User: The target is an oxidoreductase: MSKVWLITGSSRGFGKELVKAVLASGNQVIATARNSKQLDYLVEEYGDQVRTFSLDVTDPKAALSAVKLAVDSFGRLDVVVNNAGYANSAPIEEMTDEDFRAQIETNLFGVVNVTKAALPVLRKQRSGHFVQFSSVGGRVGGTPGMGAYQTAKYAVEGFSEVLSNEVKPFGVKVTIIEPGAFRTDWQGASMDMAEVSEDYLQTVGQMHQFRLATEGKQPGDPARAAKIIMDIVNLEEPPLRLLLGAGAVEAAEKSSRSRAEEVDTWAEVSRSADFPTETD

The starting design is a 94-residue minibinder: SESLKKVEGVVNLLSREGDGAILSFYEREGDEPLHQFPVSFEMLEMFAINIWAILRVNPDLRIRITLIPEEGEKKIKNIFKEMPEVAIEIGKVN

Predicted structure:
Amino acid sequence: MSKVWLITGSSRGFGKELVKAVLASGNQVIATARNSKQLDYLVEEYGDQVRTFSLDVTDPKAALSAVKLAVDSFGRLDVVVNNAGYANSAPIEEMTDEDFRAQIETNLFGVVNVTKAALPVLRKQRSGHFVQFSSVGGRVGGTPGMGAYQTAKYAVEGFSEVLSNEVKPFGVKVTIIEPGAFRTDWQGASMDMAEVSEDYLQTVGQMHQFRLATEGKQPGDPARAAKIIMDIVNLEEPPLRLLLGAGAVEAAEKSSRSRAEEVDTWAEVSRSADFPTETD
Amino acid sequence: SESLKKVEGVVNLLSREGDGAILSFYEREGDEPLHQFPVSFEMLEMFAINIWAILRVNPDLRIRITLIPEEGEKKIKNIFKEMPEVAIEIGKVN
Repeated sequence: MSKVWLITGSSRGFGKELVKAVLASGNQVIATARNSKQLDYLVEEYGDQVRTFSLDVTDPKAALSAVKLAVDSFGRLDVVVNNAGYANSAPIEEMTDEDFRAQIETNLFGVVNVTKAALPVLRKQRSGHFVQFSSVGGRVGGTPGMGAYQTAKYAVEGFSEVLSNEVKPFGVKVTIIEPGAFRTDWQGASMDMAEVSEDYLQTVGQMHQFRLATEGKQPGDPARAAKIIMDIVNLEEPPLRLLLGAGAVEAAEKSSRSRAEEVDTWAEVSRSADFPTETD
Repeated sequence: SESLKKVEGVVNLLSREGDGAILSFYEREGDEPLHQFPVSFEMLEMFAINIWAILRVNPDLRIRITLIPEEGEKKIKNIFKEMPEVAIEIGKVN
């Protein structure tokens, strides 16, 4: 059965591959980007199956207009994909306040704005699916240089888990997508990797060298990811979280074990913060 | 061993940072690294899963870890011990 999709960040990376796969499968799409001219080729190829829209996700009024366009054009909204985002890499100390806050505005509040705009439509329909792009770095943190980005992705996962519990009685679903390293231009032309002071060469500097050395070699295939996401939205019982990539699976498993061990190691200390029991 | 002579200039840089390695990326049949840089053992541990995942899908890529100082072999083997599906070359300087 065909569905109506709203996809942010449609001009490149995961968003571009997802829009292409979704349209090729006979679905209808509101494809958005900061500059909708980058999406004109979709209208040329797919005609009335697609509508494009210039969307700055940091603008709540624009998010409402994008949702309205879906309802006005296609009569409903079935899948909302929050994919728009970007990252710049610098030590936390050296990243400017403006850059840090701008990444939070786009990567976190962009998700909030679009989600809040879509919610009344999906609630009234008693159906719909939020597909929330996070990162493996949104659950396995600590990557030098990625402080602003990973802060936002952790927050998206917290926001989305609460959302899932609130909207489940409406028949609305939430899936958080957690990609590892994929062959997109995310770490190449789209990421500023700042020069770092000497004190940060051994952490952020080495991370920057690794990104340069591995550009074009990332193991993940964004076209395969798009297929998986389409399959997920057709499930009656989709997962809350879905890791993408073998490296992401390994990283998440290692992190879960390490966190469980830390809990066990400190559990007696942690419990001792409670008021005494009667068996003192 | 002939490939290790190219890293002599980088050895001086690593001596200021203590124990670590040189991480080098090669084409499968290449004599010259595509990219190489010094790395601490801590950062190498952070890269390990990504290195494994990259090597699984890039058969024409070869990665060499050259120890500085040479005593770190057990640490390298431990970092990659649960990743038996790919081979990591461990080299030594001199």

Where do they meet?

Advisor: Binder strands 1 and 2 and helix 2 surround a target helix bearing Gln206, Phe210 and Ala213, with further contacts at nearby loops and around Glu250. Residues numbered above 94 are always the target's, and the others named here are the binder's. Every structure and binding outcome is computed, not measured.

User: Binder Phe25, on strand 1, touches target Phe210, Ala213 and Thr214, while Val57, on helix 2, touches Pro219. Is the F25L, V57F design a poorer binder than the start?

Advisor: Yes, it is predicted to be far poorer, so the start remains the incumbent. Leu25 only grazes Ala213 and Lys217, Leu23 loses Phe210, and Phe57 keeps Pro219. Losing the broad ring at 25 probably hurts, though neither substitution is isolated.

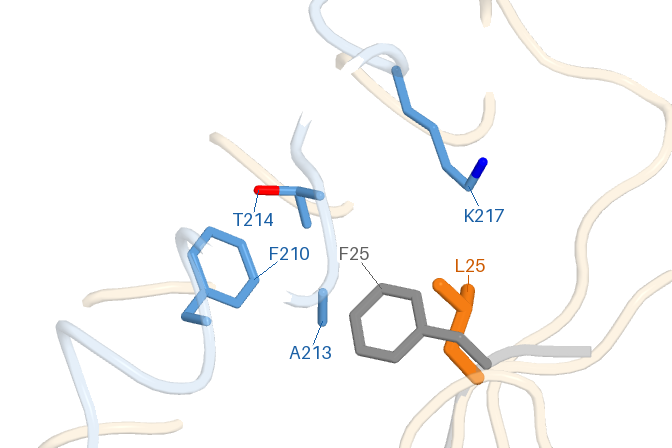
F25L near Phe210, Ala213, Thr214 and Lys217, with the old side chain gray, the new orange and target residues blue. Here and below, any dashes link polar atoms that lie close in one sampled model; a bond that most other predictions lack is treated as absent in the text.

User: Phe37, on strand 2, rests against Gln209 and Phe210, and Ile54, on helix 2, against Thr214. Would F37L with I54V hurt how the binder sticks?

Advisor: Yes, it's predicted to hurt, and both are dropped. Leu37 keeps both partners, while Val54 merely brushes Thr214, Lys217 and Pro219. The smaller side chains may fill the interface less well.

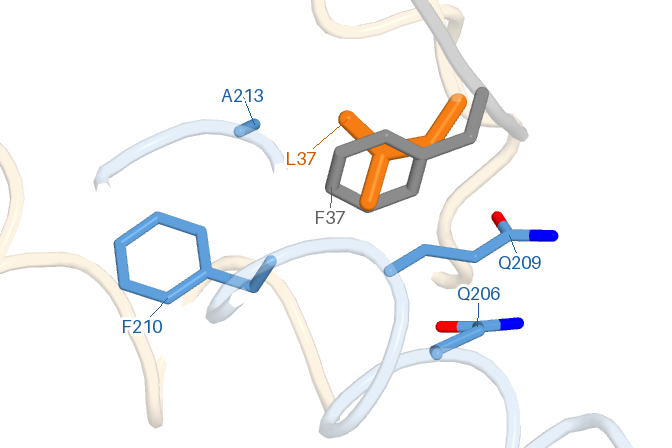
F37L beside target Gln206, Gln209, Phe210 and Ala213.

User: Ser40, on strand 2, makes a backbone hydrogen bond to Gln206, and Asn50, on helix 2, touches Phe210. Does S40T with N50D disrupt association?

Advisor: No, predicted association is promoted, and this becomes the incumbent. Thr40 and Asp50 keep those contacts, while Leu23 loses Phe210 and Glu82 loses its salt bridge to Arg257. The contacts don't explain the gain.

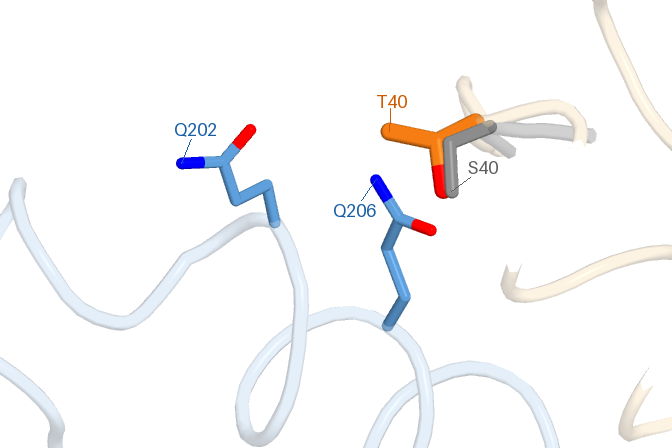
S40T beside target Gln202 and Gln206.

User: Val39, on strand 2, touches Gln206, and Ile54 still meets Thr214. Good or bad for binding: V39M with I54T?

Advisor: Very bad in the prediction, so the incumbent stays. Met39 keeps Gln206, Thr54 switches to Lys217, and Met43 loses Met207. The longer methionine might disturb neighboring packing, but this pair alone cannot assign blame.

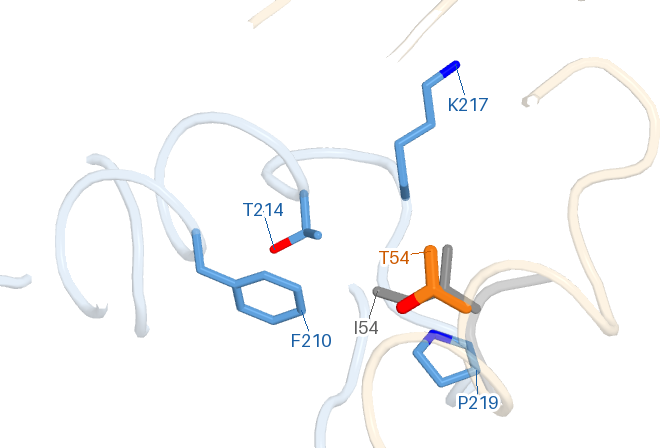
I54T among target Phe210, Thr214, Lys217 and Pro219.

User: Ile54 contacts Thr214, while loop residue Leu67 has no lasting target contact. Which binds more tightly, the I54T, L67G design or the incumbent?

Advisor: The new design is predicted to, and both substitutions carry forward. Thr54 again meets Lys217, Gly67 has no stable partner, Phe47 picks up Gln206, and Ala53 loses Pro219. Threonine may suit the polar lysine, or glycine may relax the loop. Since Thr54 is acceptable here, Met39 looks like the earlier problem.

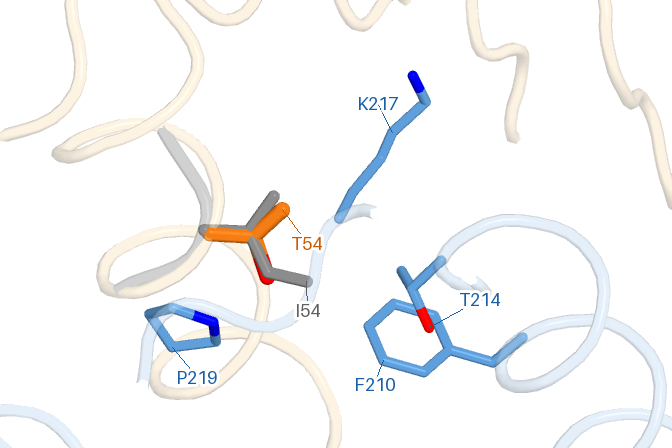
I54T with target Phe210, Thr214, Lys217 and Pro219.

User: Phe37 lies against Gln209 and Phe210, and Leu61, on strand 3, now against Lys217. Does F37Q with L61Q weaken or strengthen the grip?

Advisor: It weakens the modelled grip, and neither is kept. Both glutamines retain those contacts and add hydrogen bonds, Gln37 to the backbone of Gln206 and Phe210, and Gln61 to Lys217. Those bonds may not repay the cost of taking polar groups out of water.

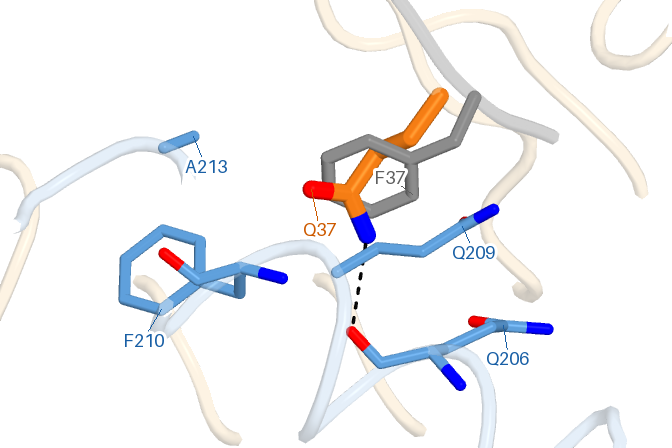
F37Q beside target Gln206, Gln209, Phe210 and Ala213.

User: Leu34, on strand 2, grazes Lys217, and Glu70, on helix 3, has no steady target partner. Is the L34E, E70K design a poorer binder?

Advisor: No, it is predicted to be about equivalent, and the incumbent stands. Neither new residue holds a target contact, which probably explains why the charge changes matter little.

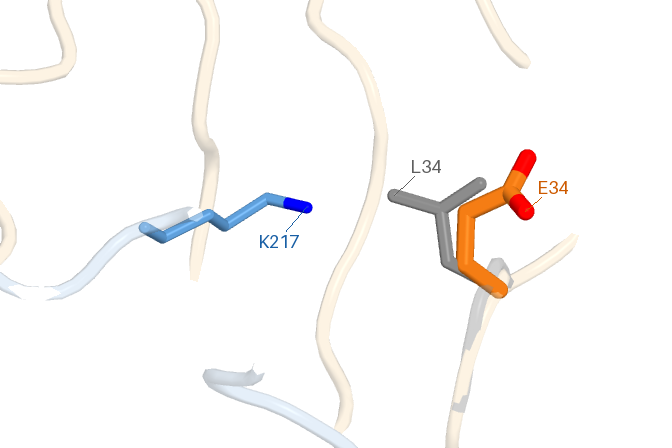
L34E near target Lys217.

User: Leu13, on helix 1, makes no stable target contact, and Val39 touches Gln206. Would L13E with V39I hurt binding?

Advisor: Yes, it's expected to hurt, so neither stays. Ile39 keeps Gln206 and Glu13 gains no partner, leaving no explanation in the contacts.

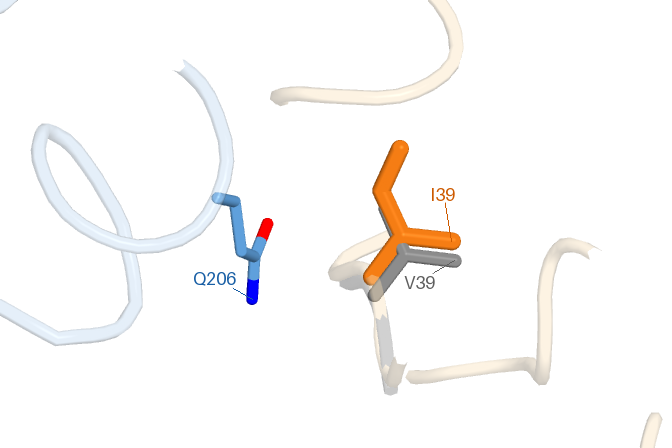
V39I beside target Gln206.

User: With Leu34 skimming Lys217 and Val39 against Gln206, does L34E plus V39I disrupt association?

Advisor: No, computed association is essentially unaffected, and the incumbent remains. Glu34 has no lasting contact, and Ile39 still meets Gln206. Isoleucine thus seems tolerated, pointing to L13E in the previous design, perhaps because a charge there unsettles the binder's fold.

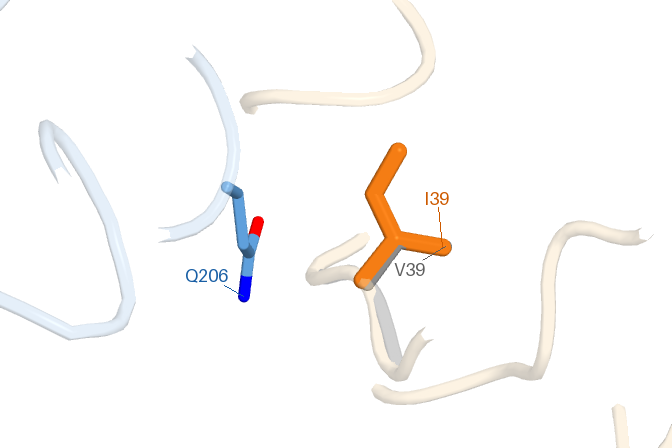
V39I with target Gln206.

User: Val39 touches Gln206, while loop residue Asn58 leans on Lys217 and hydrogen-bonds to its backbone. Good or bad: V39Q with N58D?

Advisor: Bad, by a large predicted margin, and both are discarded. Gln39 keeps Gln206, but Asp58 loses the bond and scarcely reaches Lys217. Aspartate lacks asparagine's amide donor, a plausible cause, though a long side chain at 39 may also contribute.

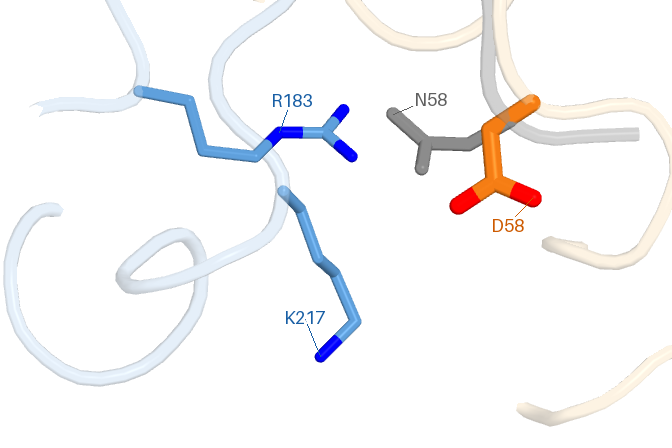
N58D near target Arg183 and Lys217.

User: Glu45, on helix 2, brushes Lys254, and Asn58 bonds to Lys217. Which binds more tightly, the E45F, N58V design or the incumbent?

Advisor: The incumbent is predicted to, and keeps its place. Phe45 settles against Lys254, and Val58 touches Lys217 without the hydrogen bond. Nonpolar contact may be a poor replacement for that bond.

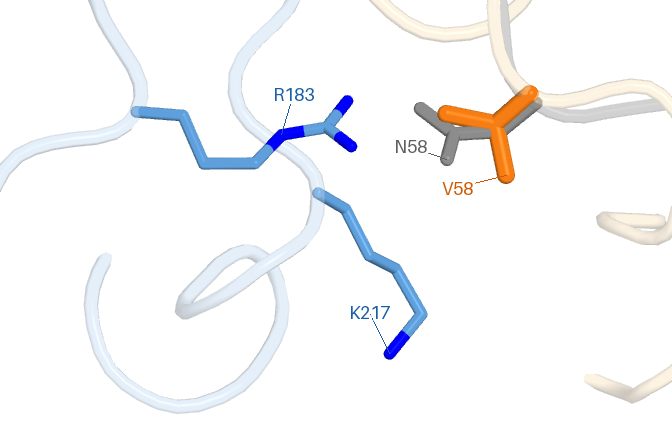
N58V near target Arg183 and Lys217.

User: Phe25 spans Phe210, Ala213 and Thr214, and Pro38, on strand 2, grazes Gln206. Does F25I with P38T weaken or strengthen the grip?

Advisor: It weakens the predicted grip, so both are dropped. Ile25 holds only Ala213, Thr38 still grazes Gln206, and Val39 loses Gln206, although Ala53 regains Pro219. Like leucine, isoleucine seems unable to cover the ring's footprint.

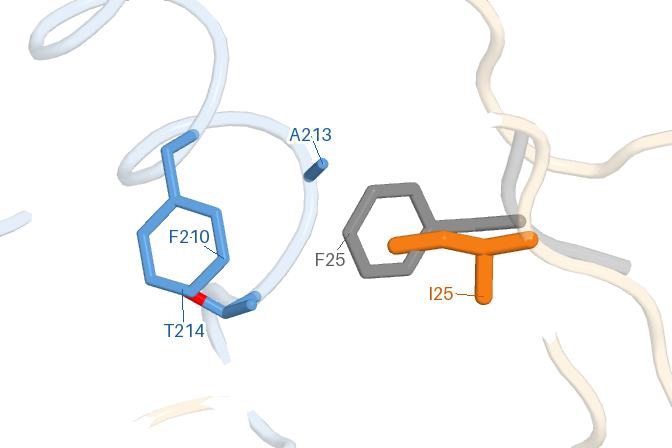
F25I beside target Phe210, Ala213 and Thr214.

User: In the incumbent, His35, on strand 2, touches Leu212 and Ala213 and hydrogen-bonds to the Leu212 backbone. Ile51, on helix 2, touches Phe210. Is the H35L, I51F design a poorer binder?

Advisor: Yes, far poorer in the prediction, and it is set aside. Leu35 keeps only Ala213. Phe51 meets Phe210, but Phe25 loses it, Val39 loses Gln206 and Met43 loses Pro144. The missing bond, crowding by the new ring, or both could be responsible.

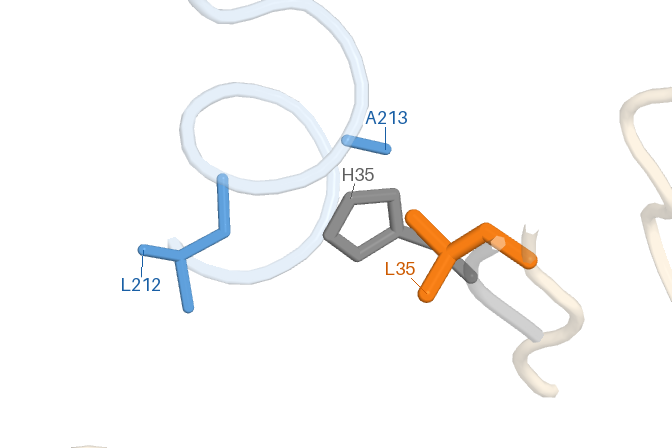
H35L beside target Leu212 and Ala213.

User: Glu45 brushes Lys254, and Phe47, on helix 2, nestles against Gln206, Met207 and Phe210. Does E45F with F47W disrupt association?

Advisor: Yes, modelled association is severely disrupted, and the incumbent holds. Phe45 only skims Lys254, and Trp47 keeps the same partners, while Val39 loses Gln206 and Phe37 gains Ala213. The larger ring may shift the binder, but E45F appears only in losing designs and could share the blame.

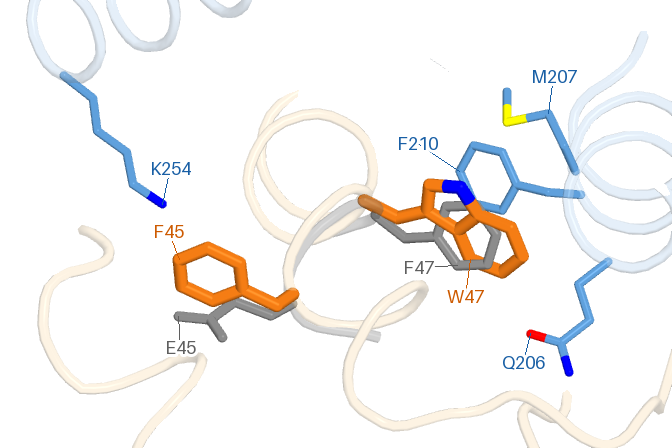
F47W and E45F with target Gln206, Met207, Phe210 and Lys254.

User: Val39 rests on Gln206 and Leu61 on Lys217. Good or bad: V39E with L61D?

Advisor: Very bad for predicted binding, and neither is adopted. The binder cannot be placed reliably, so no new contacts can be read. Putting charges at two nonpolar contact positions may be too costly, even beside a lysine.

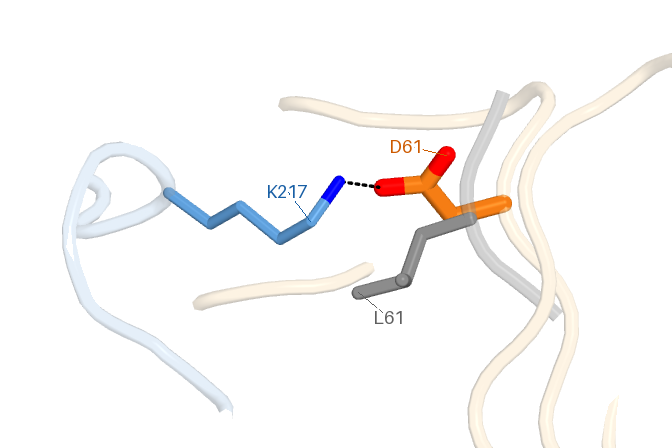
L61D near target Lys217.

User: Which design is best overall?

Advisor: The one carrying S40T, N50D, I54T and L67G. Its interface is confidently modelled, and it is predicted to bind far better than the start: SESLKKVEGVVNLLSREGDGAILSFYEREGDEPLHQFPVTFEMLEMFAIDIWATLRVNPDLRIRITGIPEEGEKKIKNIFKEMPEVAIEIGKVN

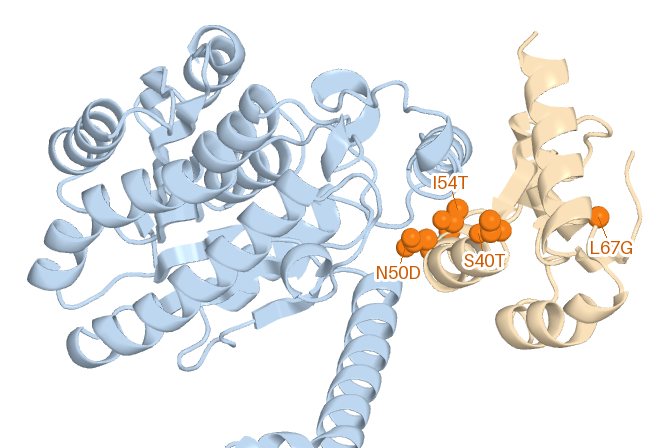
The final complex, with the target pale blue, the binder pale orange and side chains differing from the start as orange spheres.

User: What does this target want from a binder?

Advisor: The predictions favor a fitted hydrophobic cover around target Phe210, built from binder Phe25, Phe37, Phe47 and Ile51. Met43 and Met46 extend it to Pro144, Ile49 and Trp52 to the Glu250 helix, and Val57 to Pro219. At the rim, they favor His35 and Asn58 bonding to the target's backbone, Leu61 against Lys217, and valine or isoleucine at 39. Thr40 with Asp50, and Thr54 with Gly67, are favored as pairs.

Because substitutions come in pairs, single-position lessons are inferences. The predictions argue against shrinking the rings at 25 and 37, enlarging 47 or 51, removing the rim's hydrogen bonds, putting long or charged side chains at 39, and making 13 or 61 polar.